# Minibinder interface with a Saprospiraceae Mrr domain protein

The starting design is a 67-residue minibinder modelled against a type IV restriction endonuclease Mrr domain-containing protein from Saprospiraceae. Every structure and outcome here comes from computation, with no assay behind it.

Target: MMESVALPMSKDDDLIKKILDSFVSRGGYTEVKANIDGFETPSALSNKESEDRVVPDITALKRNGRWYIEVVRKDGEVERTVSKWKLLSMLGKARNGGLILMAPSGQYAFAERLTKKHDIHCKIVKM

Starting design: SELDEDEIDREAKANGGVTLSELIAAGFTAPDPDDDDPDFTLRSLVRANPDNPAEVLRLIAKLFGLQ

Modelled complex:
């Protein structure tokens, strides 16, 4: 039987899987949700009148804190990225956790500059 | 002191922004929907940012292109 044909898995999906298999699995996290096939989808910010959703890459609990774990992406919508990261940082802080940015090779400086420029409280971890 | 949601909404409206009342009426849900109050996380987030509660509303508006 031919394997089902699916859309090509994005680089983001591969990165999320890598984070789940390493950083998350070894980090003492529970109630792990992730925006990839095979995991429960994280709760999204959305409204009922549109299809627009803001879905975190990964959410998890550690020591009663809620953590938002995001893959750093260099794309053309920097203002949306900043708004998402600020919001997730605030959501995590409100729940005794925070925002963690997982920076693939070559993306650490981008994440560092952007978060410093916009005063985003987070941890940045090289992948 | 407790946060005055009417004052937050007046300030947001005065700056041409989306109000908390409008987001709740539109049925916005947030990433932590684990209680019986569908707008609880929005209110919690505003309460957790007492120095600039309107910033939460501005971030949501930017993310959804409402401004």
């Amino acid at each position: 039987m031919m394997e089902s044909v699916a859309l090509p898995m994005s680089k983001d999906d591969d990165l999320i899987k890598k984070i789940l298999d390493s950083f998350v699995s070894r980090g003492g996290y529970t109630e792990v949700k992730a925006n990839i096939d095979g995991f429960e989808t994280p709760s999204a910010l959305s409204n009922k009148e549109s299809e627009d959703r803001v879905v975190p890459d990964i959410t998890a609990l550690k020591r009663n804190g809620r953590w938002y774990i995001e893959v750093v992406r260099k794309d053309g919508e920097v203002e949306r990225t900043v708004s998402k990261w600020k919001l997730l940082s605030m959501l995590g802080k409100a729940r005794n956790g925070g925002l963690i940015l997982m920076a693939p090779s070559g993306q650490y400086a981008f994440a560092e500059r952007l978060t410093k420029k916009h005063d985003i409280h987070c941890k940045i971890v090289k992948m | 002191s407790e946060l005055d949601e009417d004052e937050i909404d007046r300030e947001a409206k005065a700056n041409g922004g989306v109000t908390l009342s409008e987001l709740i009426a539109a049925g916005f849900t947030a990433p932590d929907p684990d209680d019986d109050d569908p707008d609880f996380t929005l209110r919690s987030l505003v309460r957790a940012n007492p120095d600039n509660p309107a910033e939460v509303l501005r971030l949501i508006a930017k993310l959804f292109g409402l401004q």

The binder's fourth helix lays L59, I60, L63 and F64 across the target's S83–L87 helical face and loop residues L45 and V54. Binder L45 and A48, in the third helix, meet target L91 and A94, while a binder loop pairs backbones with target S46. Salt bridges join binder D32 to target R66 and R95, and binder E55 to target K86.

## 1. Positions 48 and 62

The first mutant swaps A to F at position 48, which touches target A94, and K to F at position 62, which grazes target S83. It ranks far below the starting design, and no reliable binding pose emerges. One or both rings may be too bulky.

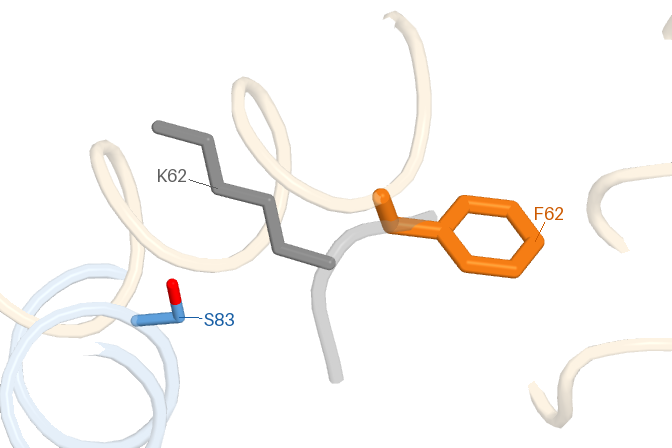
K to F at position 62 near target S83, overlaid on the starting pose, with old side chains gray, new ones orange and target residues blue. Dashes in these pictures mark polar contacts in a single prediction; the description keeps to bonds found in a majority of the models.

## 2. Positions 27, 29 and 44

The swaps are G to S at position 27, T to I at position 29 and S to F at position 44. G27 skims target S46–K48, T29 hydrogen-bonds to target S46, and S44 has no lasting contact. The ranking is essentially unchanged. S27 and I29 touch target K48, and F44 reaches target A94 and R95, without net benefit. The backbone bond to target S46 survives.

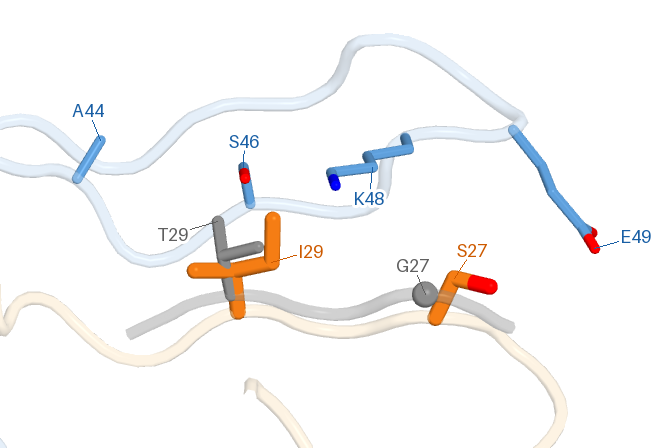
T to I at position 29 and G to S at position 27, with target A44, S46, K48 and E49.

## 3. Positions 10 and 45

This mutant takes R to D at position 10, off the interface, and L to F at position 45, against target L91. It outperforms the starting design in silico and becomes the current lead. F45 spreads over target L87, M90, L91 and A94, a nonpolar patch that plausibly suits a broad ring. D10 makes no contact but could contribute, and binder D35 gains salt bridges to target R66 and R95.

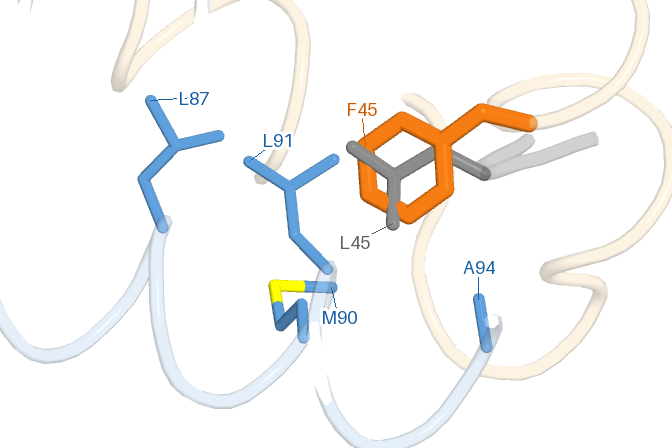
L to F at position 45, with target L87, M90, L91 and A94.

## 4. Positions 29 and 63

T to Q at position 29, beside target S46 and K48, comes with L to W at position 63, which contacts target R80, S83, K84 and L87. The mutant ranks level with the current lead, which stays. Q29 keeps the backbone pairing. W63 rests on target V54, R80 and K84 but leaves S83 and L87, perhaps an even trade.

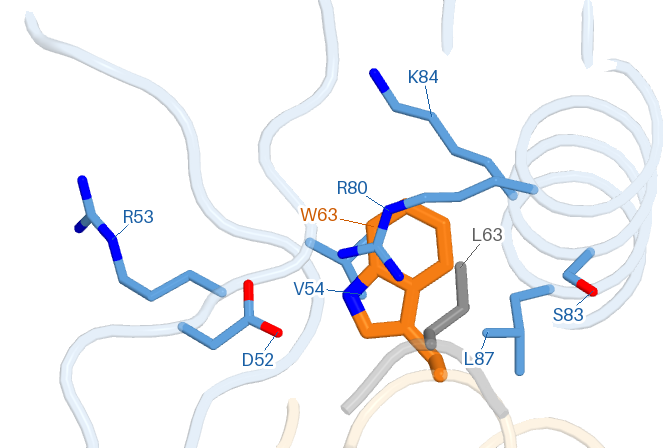
L to W at position 63, with target V54, R80, K84 and neighbors.

## 5. Positions 6 and 63

D to A at position 6, away from the target, accompanies L to W at position 63, on the target's R80–L87 face. Predicted binding is weaker. W63 sits much as in mutant 4 but lacks the backbone hydrogen bond to target R80. That loss or an indirect effect of A6 could be responsible.

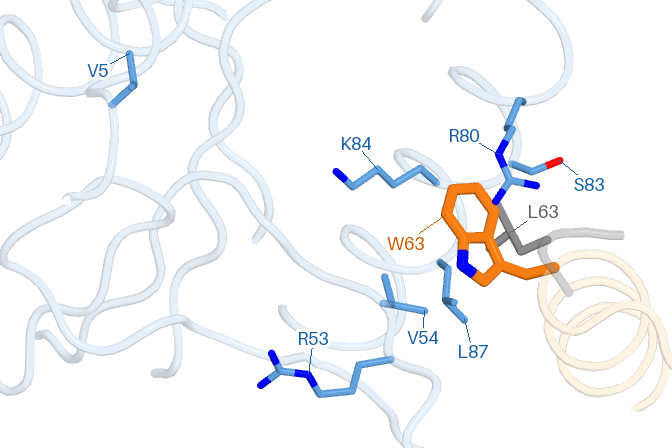
L to W at position 63, with target R53, V54, R80, K84 and neighbors.

## 6. Positions 28, 29 and 44

The swaps are F to I at position 28, T to Q at position 29 and S to T at position 44. F28 touches target N47, T29 meets target S46 and K48, and S44 has no steady partner. The calculation favors this mutant, so all three carry forward. The swapped residues gain no partners, but binder F64 now reaches target S46 and N47, and binder D34 no longer sits near the like-charged target E40. The loop may simply settle better.

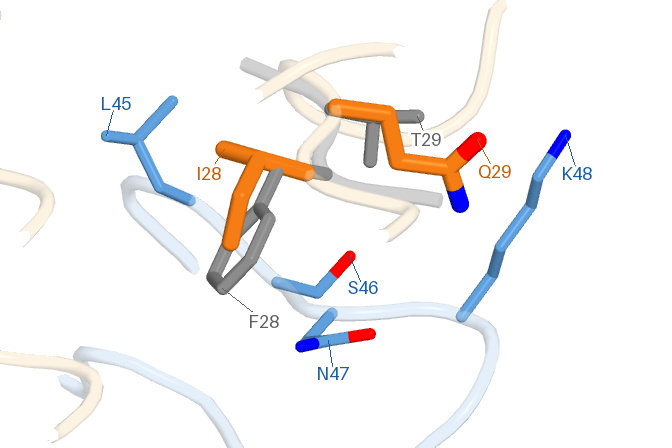
T to Q at position 29 and F to I at position 28, with target L45–K48.

## 7. Positions 42 and 63

Here the swaps are L to Y at position 42, which brushes target L45, and L to E at position 63, nestled among target V54, R80, S83, K84 and L87. The mutant ranks far worse. Y42 makes no stable contact. E63 hydrogen-bonds to target S83 and the K84 backbone, but this probably cannot repay burying a charge beside target V54 and L87.

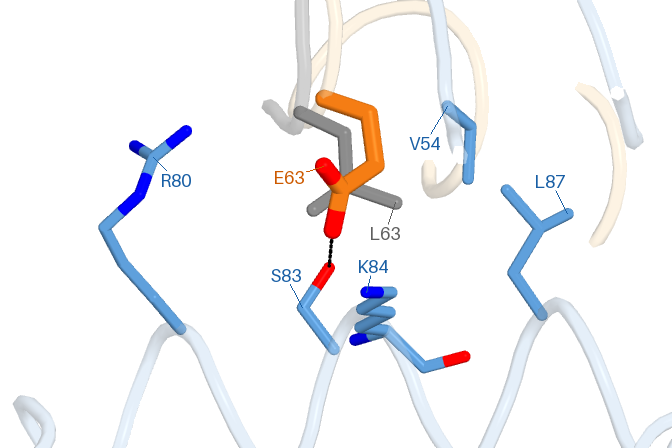
L to E at position 63, with target V54, R80, S83, K84 and L87.

## 8. Positions 28, 35 and 59

This mutant combines I to M at position 28, D to A at position 35 and L to M at position 59. I28 touches target N47, D35 forms salt bridges with target K33 and R66, and L59 lies on target S83, K86 and M90. It underperforms by a wide margin in silico. M28 adds target L45, but A35 loses the salt bridges and M59 leaves target S83. Either loss could matter.

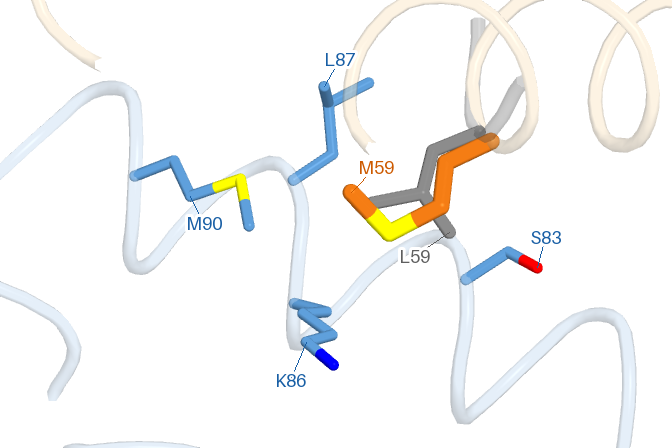
L to M at position 59, with target S83, K86, L87 and M90.

## 9. Positions 40 and 60

F to P at position 40, which covers target L91, A94 and R95, is paired with I to L at position 60, which touches target L45. The mutant ranks lower. P40 loses its contacts, and L60 shifts from target L45 to L87. Proline may disturb the third helix, or L60 may fit less well.

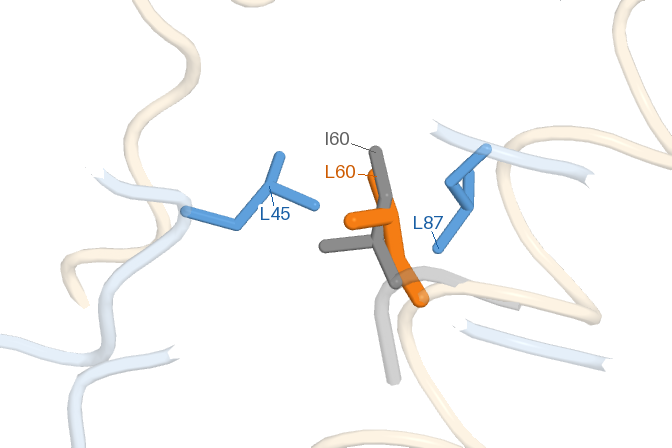
I to L at position 60, with target L45 and L87.

## 10. Positions 40 and 64

The swaps are F to E at position 40, over target L91, A94 and R95, and F to V at position 64, against target L45–N47, D52 and V54. The calculation disfavors the pair. E40 has no steady contact. V64 stays by target L45–N47 but loses D52 and V54, suggesting it is too small to span this loop.

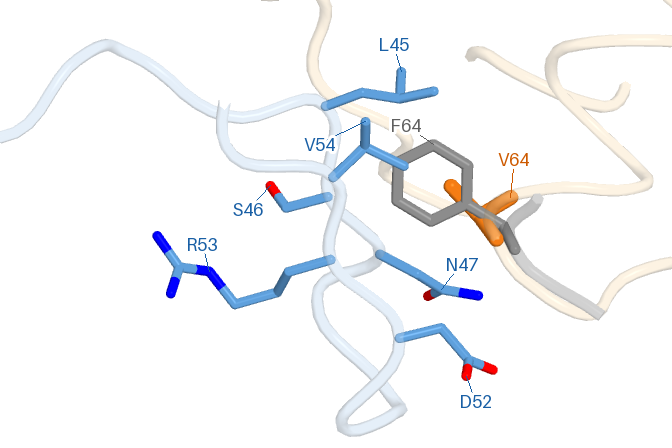
F to V at position 64, with target L45–N47 and D52–V54.

## 11. Positions 40 and 63

F to D at position 40, again over target L91, A94 and R95, joins L to W at position 63, between target V54 and the R80–L87 face. Predicted binding is stronger, and this becomes the current lead. D40 makes no steady contact, but the backbones of binder A30 and P31 now hydrogen-bond to target R95, possibly using space the ring vacates. W63 lies on target V54, R80 and K84 and hydrogen-bonds to the target R53 backbone, a bond absent in mutants 4 and 5. Its benefit appears to depend on context.

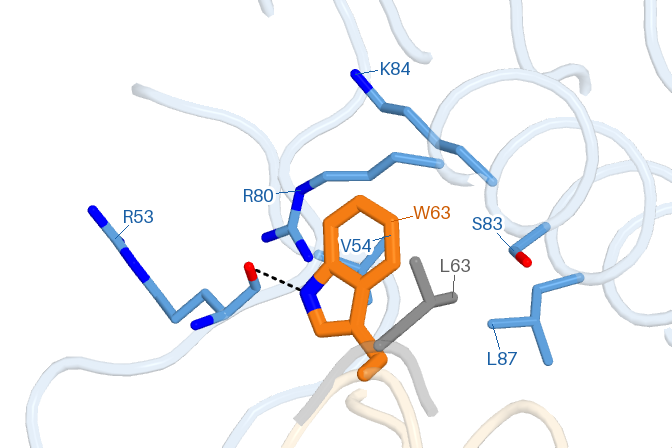
L to W at position 63, with target R53, V54, R80, S83, K84 and L87.

## 12. Positions 26 and 55

A to P at position 26, in glancing contact with target N47 and E49, comes with E to I at position 55, the salt-bridge partner of target K86. The mutant ranks much lower, and its placement is uncertain. Proline may distort the second helix, and isoleucine cannot pair with a charge.

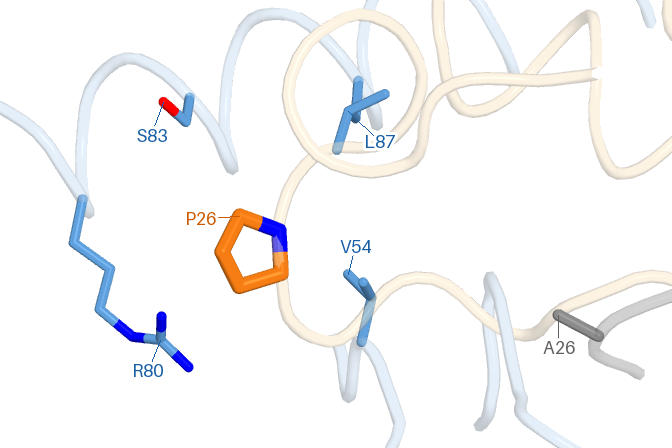
A to P at position 26, overlaid on the current lead's pose, with target V54, R80, S83 and L87.

## 13. Positions 25 and 29

The swaps are A to N at position 25, which has no target partner, and Q to G at position 29, beside target S46 and K48. Predicted binding is far weaker. N25 adds no contact. G29 still bonds to target S46 but loses K48, and binder residues 30–32 release target R95. Glycine may leave the loop too flexible.

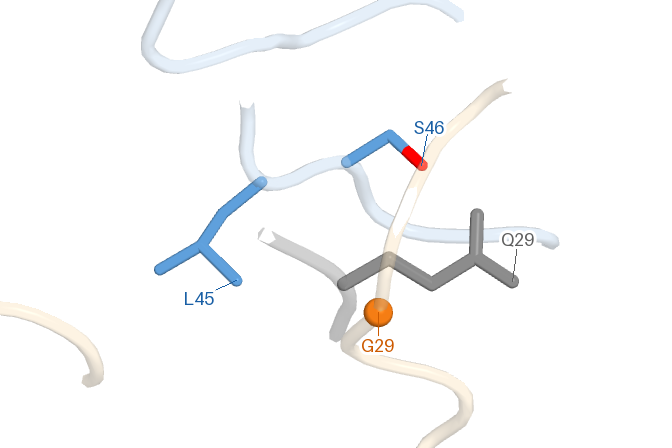
Q to G at position 29, with the old binder overlaid on the new pose, beside target L45 and S46.

## 14. Positions 28, 33 and 55

This mutant takes I to N at position 28, P to Q at position 33 and E to D at position 55. The old residues meet target N47, R66 and K86, respectively. It is heavily disfavored by the calculation, which finds no dependable pose. The loop may lose shape, or the shorter D55 may miss target K86.

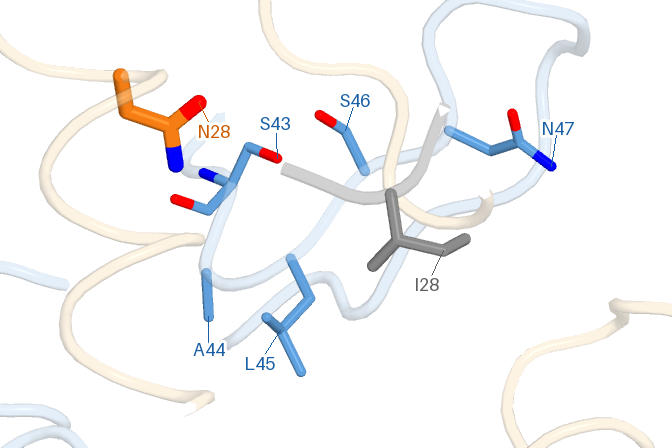
I to N at position 28, overlaid on the current lead's pose, with target S43–N47.

## 15. Positions 2 and 7

E to L at position 2 and E to D at position 7 both alter residues off the interface. The mutant ranks worse. Neither new residue reaches the target, and although binder D34 now sits near the like-charged target E31, the contacts offer no clear explanation.

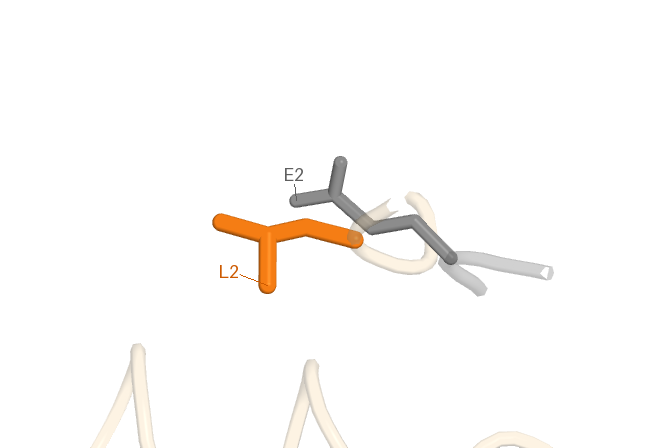
E to L at position 2, with no target residue close enough to draw.

## 16. Positions 59 and 64

L to A at position 59, on target S83, K86 and L87, is combined with F to K at position 64, on target L45–N47, D52 and R53. The mutant underperforms sharply in silico, without a credible pose. Removing two large hydrophobic side chains probably hollows out the interface.

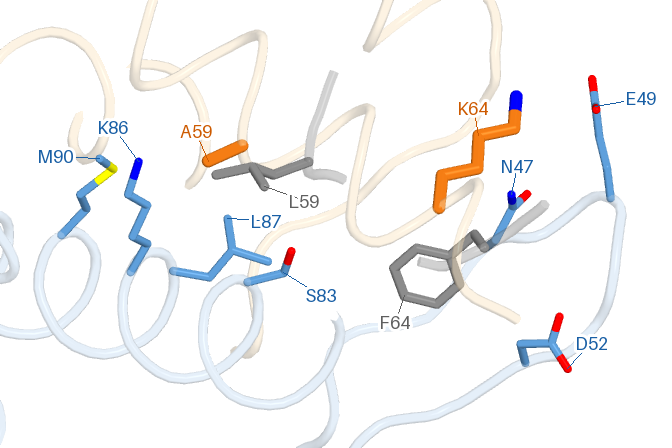
F to K at position 64 and L to A at position 59, with target N47, D52, S83, K86, L87 and neighbors.

## 17. Positions 60 and 64

The swaps are I to V at position 60 and F to I at position 64. Both old residues touch target L45, and F64 extends to target S46, N47, D52 and R53. The mutant ranks far lower and cannot be placed with confidence. Both replacements are hydrophobic but smaller, so size or shape likely matters too.

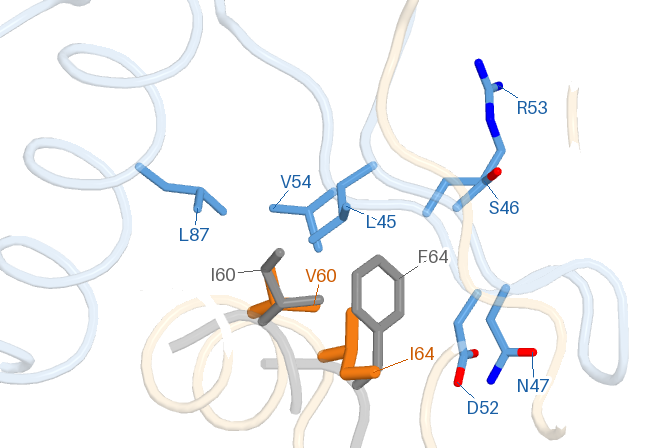
F to I at position 64 and I to V at position 60, with target L45–N47, D52–V54 and L87.

## The final design

The best design is mutant 11, which carries the swaps from mutants 3 and 6 along with its own. It ranks far above the start, with a confidently predicted interface.

Final design: SELDEDEIDDEAKANGGVTLSELIAAGIQAPDPDDDDPDDTLRTFVRANPDNPAEVLRLIAKWFGLQ

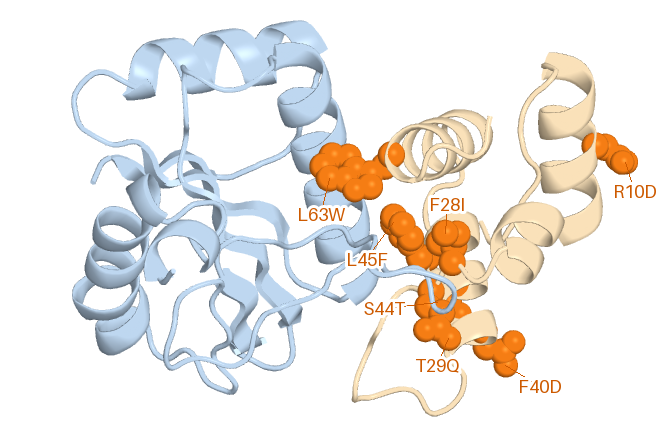
The final complex, with the target pale blue, the binder pale orange and side chains that differ from the start as orange spheres.

## What the predictions favor

Swaps always come in groups here, so each preference is an inference. The predictions favor large hydrophobic side chains at the center: binder F45 on target M90, L91 and A94, binder L59 on target S83, K86 and L87, and binder I60 and F64 around target L45. Position 63 suits leucine or tryptophan, with tryptophan favored alongside D40, where it bonds to the target R53 backbone.

Around this core, the predictions favor acidic partners for the target's basic residues: binder E55 for target K86, and the binder's aspartate-rich loop for target R66 and R95. That loop also pairs backbones with target S46 through position 29, which accepts threonine, isoleucine or glutamine.

Changes to avoid, judging by the lower-ranked mutants, include smaller side chains at 59, 60 or 64, charge at 63 or 64, glycine at 29, replacement of E55, proline at helical positions 26 or 40, and paired aromatic rings at 48 and 62.